User: A phenylalanine on a loop, near an open strand edge, marks the site I'm looking at on the lasso peptide biosynthesis B2 protein from Phenylobacterium sp.

The target is: MMTPLAARVHGATVGSDLVFLDVARDAYVCLAGAAEAGRLCDGGAQIEIADRALHDTLEQAGLIGEIAIARHMAPLAARELGRLRAPVAPTDVLGGLTMTWASAAARRYQAPFADLIGWAQHRPWGPHDPMAEPCDRAIAVVTRFQRRWPWAVGRGLCLHRAFLLLTLLRQARCDAAWVFGVRTYPFEAHCWLQIGATVLDDPLTRLTAYTPLMTA

The starting 67-residue minibinder is: MDEYPPVRIVFEDNDDDNDDRVRAYVDQNGLRILVMIGNSFDRSPRERRRRMRRIVRERFGLTVRDR

Advisor: That phenylalanine is the target's F187, and the binder's third strand lies against it while pairing with the target's strand at Y28 and C30. Every structure and binding outcome here is computed, not measured.

User: Would the binder swaps N14->S and G38->A disrupt binding?

Advisor: No, they are predicted to enhance it, and both enter the baseline, the best design so far. Loop position 14 has no steady contact either way. G38 only grazes the target, whereas A38 forms backbone hydrogen bonds with target D26 and nestles against Y28 and F113, although binder I37 and N39 lose contacts. Alanine may steady this loop, but neither swap is tested alone.

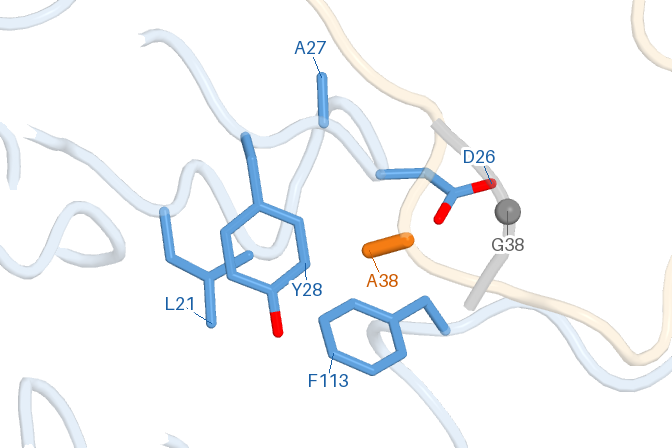
G38->A near target D26, Y28 and F113, with the old side chain gray, the new one orange and target residues blue. Only one of the repeated predictions is pictured each time, with dashes for its possible hydrogen bonds; only those that persist from model to model count as bonds in the text.

User: If we introduce N18->D and L34->D, should we expect the binder to improve?

Advisor: No, expect a steep decline, with no reliable placement of the binder. Loop residue N18 only brushes the target, but strand residue L34 pairs with target C30 and leans on F187. Burying a charge against that ring is probably costly.

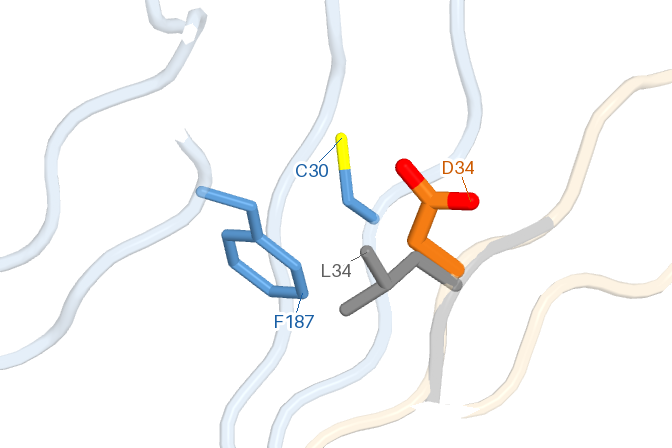
L34->D beside target C30 and F187.

User: Should I expect R21->F, N29->L and L34->I to boost binding?

Advisor: No, expect a large drop, and no trustworthy complex. In the baseline, binder R21 hydrogen-bonds to the backbone of target A189, and binder N29 to target T57. Their nonpolar replacements cannot make such bonds, which may matter, though the three effects cannot be separated.

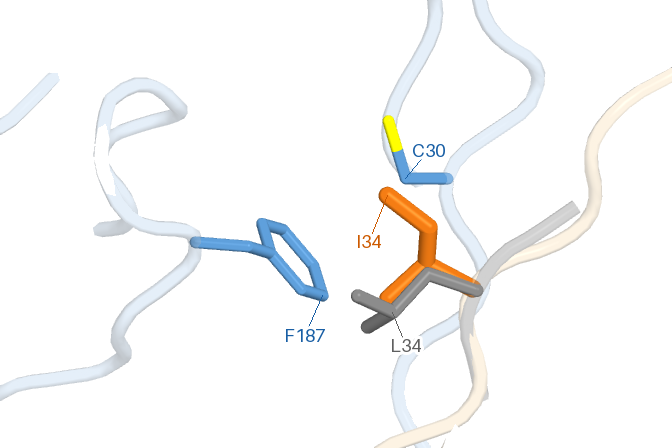
L34->I beside target C30 and F187.

User: Do Q28->L, L34->I and R59->M weaken or strengthen binding?

Advisor: They strengthen predicted binding, and all three join the baseline. On the binder's helix, R59 forms a salt bridge with target D22 but sits near the like-charged R25. M59 instead nestles among target R25, V29, A61 and L63, plausibly trading repulsion for nonpolar contact. Binder L28 meets target Q60, while I34 keeps leucine's contacts, so isoleucine alone is unlikely to explain the previous round.

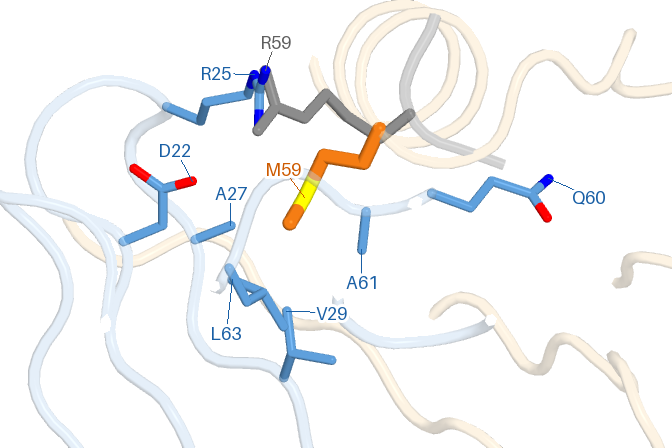
R59->M among target D22, R25, V29, A61 and L63.

User: Classify the D16->E, L31->A and F41->Q variant as affinity-enhancing, affinity-reducing or neutral.

Advisor: Neutral, as modelled, so the baseline stays. Binder position 16 loses its salt bridge to target R206, and strand position 31 loses touch with target L54 and T57. Loop residue Q41 adds a hydrogen bond to target H160, which may compensate.

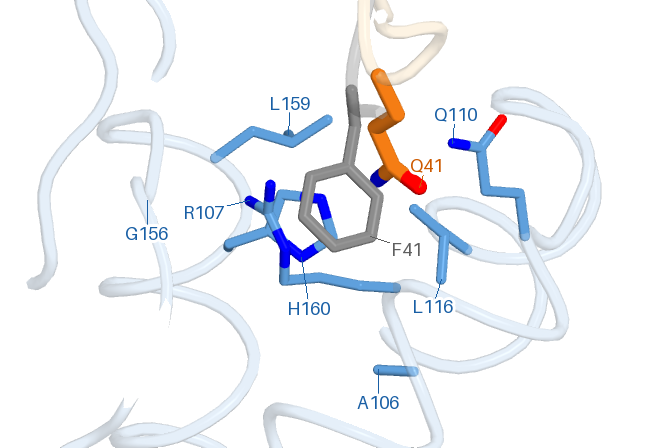
F41->Q near target R107, Q110 and H160.

User: Would L31->E, F41->Y and M59->S disrupt binding?

Advisor: Yes, predicted binding is weaker. Binder E31 gives up leucine's contacts, as alanine does, but also brings a negative charge near target D51. Binder S59 scarcely reaches the patch methionine covers, and Y41 rests against target R107 and Q110. Repulsion plus lost packing is a plausible cause.

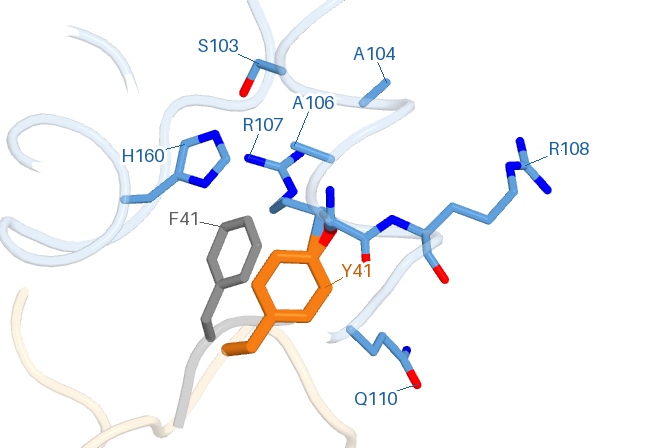
F41->Y near target R107, Q110 and H160.

User: If we introduce F41->Y, D42->G and M59->Q, should we expect an improvement?

Advisor: No, expect no meaningful change. Binder loop position 42 loses a salt bridge to target R107, while Y41 gains a hydrogen bond to the backbone of target S103. Binder Q59 gives up some nonpolar contact but stays against target R25 and hydrogen-bonds to D22. The trades seem to cancel.

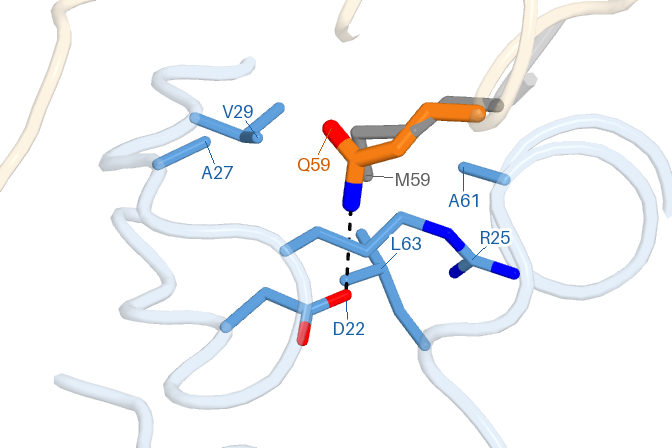
M59->Q near target D22, R25 and A61.

User: Should I expect D15->I and N29->R to boost binding?

Advisor: No, expect about the same. Binder loop residue I15 settles against target P186 and E188, which aspartate only skims. Binder R29 keeps the hydrogen bond to target T57 and also reaches A53, D56 and Q60, while binder L28 loses Q60. The contacts don't explain why these gains bring no benefit.

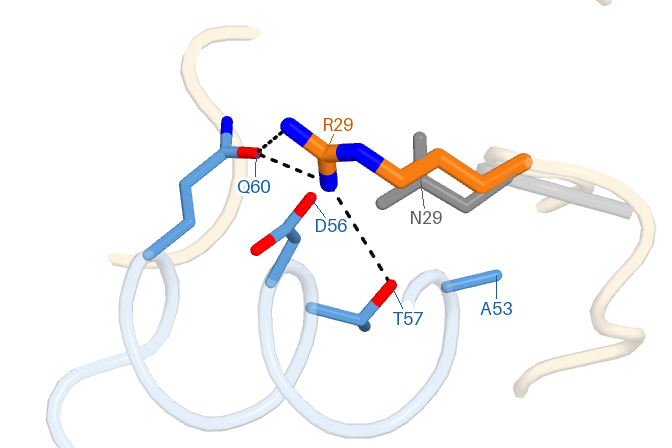
N29->R beside target A53, D56, T57 and Q60.

User: Do I34->L, F41->Y and R51->K weaken or strengthen binding?

Advisor: Neither; the prediction is steady. Binder L34 retains the contacts with target C30 and F187, and K51 on the helix preserves the salt bridge to target D26, as conservative swaps often do. Binder Y41 shifts to target G156 and L157.

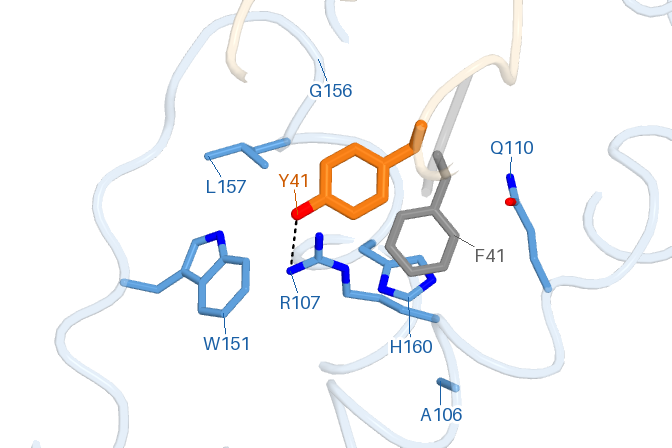
F41->Y near target R107, G156, L157 and H160.

User: How would you classify the effect of I33->Q, F41->V and E58->A on affinity?

Advisor: Strongly affinity-reducing, by prediction. Binder Q33 still touches target L31, V41 moves to target Q110, and position 58 stays marginal. The binder's helix loses contact with target A27 and L63, though hydrogen bonds appear elsewhere. A polar strand residue against leucine may be unfavorable, but the contacts don't account for so large a fall.

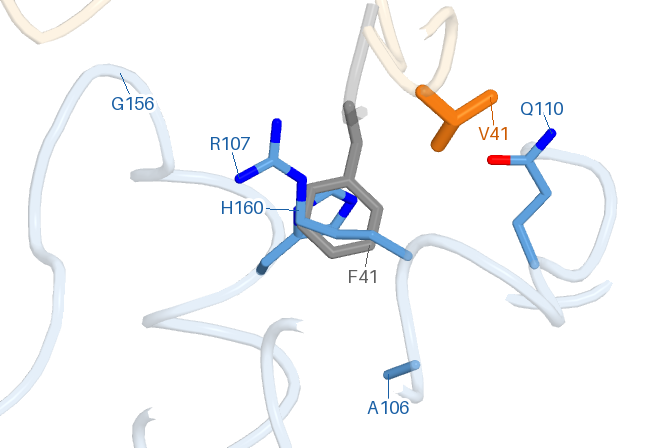
F41->V near target R107, Q110 and H160.

User: Would D15->I and F41->E disrupt binding?

Advisor: No, modelled binding looks undisturbed. Binder I15 lies against target R183, P186 and E188, and E41 hydrogen-bonds to the target backbone at L157, C158 and H160. The cost of pulling glutamate out of water may offset these gains.

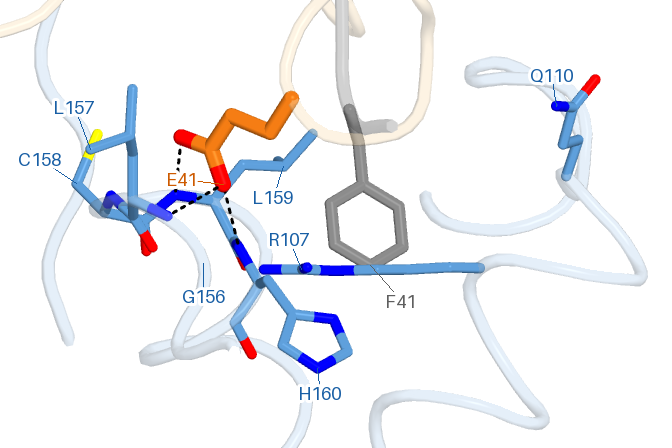
F41->E near target L157, C158 and H160.

User: With F41->W and R51->S, should we expect the binder to improve?

Advisor: No, expect little difference. Binder W41 spreads across target R107, G156, L157 and H160, while S51 loses the salt bridge to target D26. Either the effects balance or neither matters much.

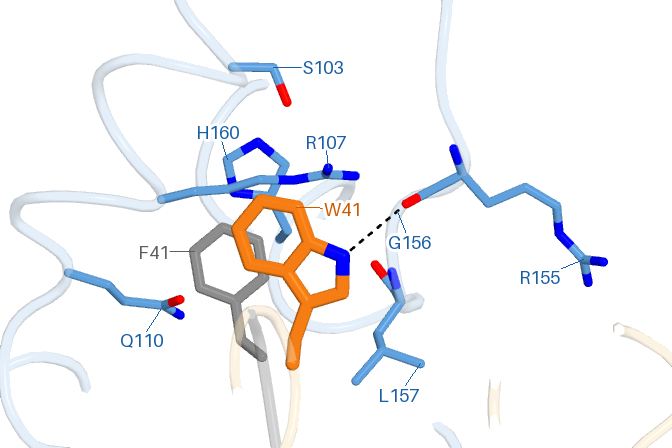
F41->W near target R107, G156, L157 and H160.

User: Should I expect a boost from V35->D, A38->F and M59->I?

Advisor: No, expect a severe decline, with no dependable bound arrangement. Binder A38 fits closely against target D26, A27, Y28 and F113, so phenylalanine may be too big. Aspartate at 35 could also unsettle the pairing strand, and branched isoleucine may fit methionine's patch poorly.

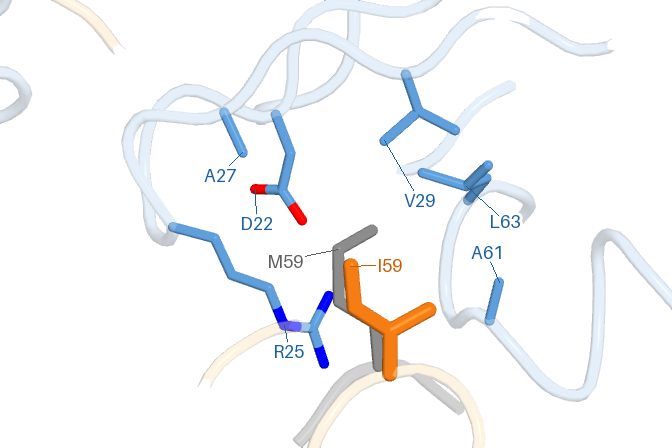
M59->I among target R25, V29, A61 and L63.

User: Do D15->I, R23->K and V35->A weaken or strengthen binding?

Advisor: They strengthen it in the prediction, and all three enter the baseline. Binder I15 again covers target R183, P186 and E188. On the second strand, K23 keeps arginine's hydrogen bond to the backbone of target F187 and now also rests against that residue, while position 35 remains peripheral. Binder D16 and D17 gain contacts with target Y210 and L157, respectively. Since I15 also appears in two neutral rounds, it may not suffice alone.

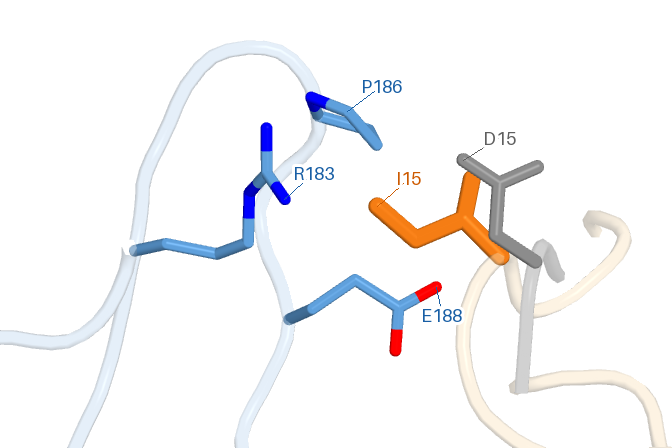
D15->I beside target R183, P186 and E188.

User: Is the N29->R, I37->P and F41->E variant affinity-enhancing, affinity-reducing or neutral?

Advisor: Neutral, as computed, so the baseline holds. Binder R29 trades target T57 for A53, D56 and Q60, and position 37 hardly engages the target either way. Binder E41 keeps target H160 but gives up R155, G156 and L157, suggesting that this aromatic contact is dispensable or compensated.

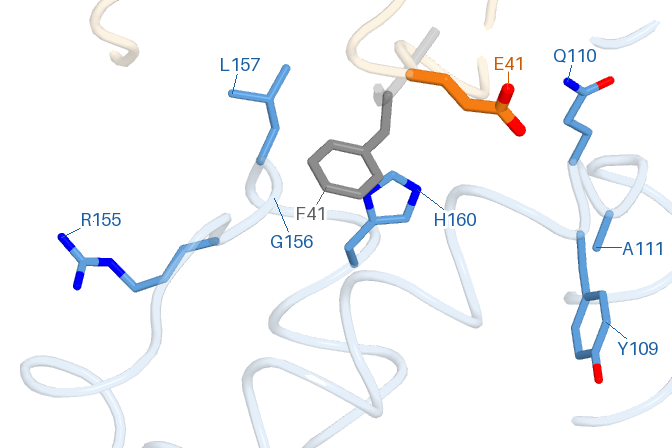
F41->E near target R155, G156, L157 and H160.

User: Which design comes out best, and what does this target want?

Advisor: The best carries N14->S, D15->I, R23->K, Q28->L, L34->I, V35->A, G38->A and R59->M. It is predicted to bind far better than the start, with a confidently modelled interface.

Its sequence is: MDEYPPVRIVFEDSIDDNDDRVKAYVDLNGLRIIAMIANSFDRSPRERRRRMRRIVREMFGLTVRDR

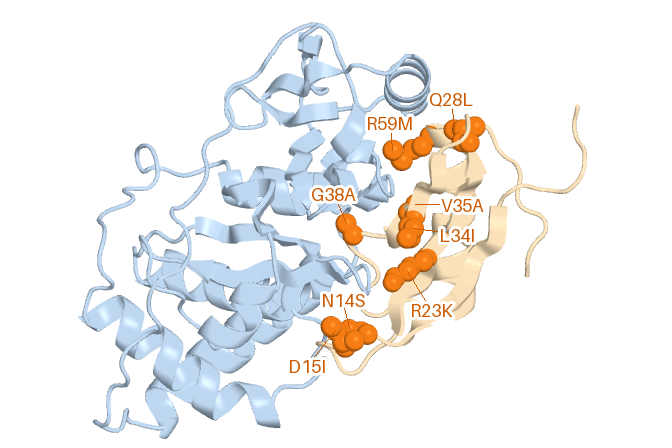
The whole final complex, with the target pale blue, the binder pale orange and side chains that differ from the start as orange spheres.

The predictions favor backbone pairing from binder positions 32, 34, 36 and 38 to target A32, C30, Y28 and D26. Along that stretch they favor nonpolar side chains: isoleucine at 33, leucine or isoleucine at 34 and methionine at 36, the last two positions against target F187, and a small alanine at 38.

On either side, they favor a long, uncharged residue such as methionine at binder position 59, beside target R25, and the combination of binder I15 and K23 around the target's F187 loop. Binder position 41 accepts aromatic, polar and acidic residues with no clear gain, and the salt bridge from 51 appears optional.

They disfavor designs with acids at binder positions 31, 34 or 35, a polar residue at 33, bulk at 38, or nonpolar replacements at both 21 and 29. Each of those warnings comes from swaps made together, so the blame on any single one is an inference.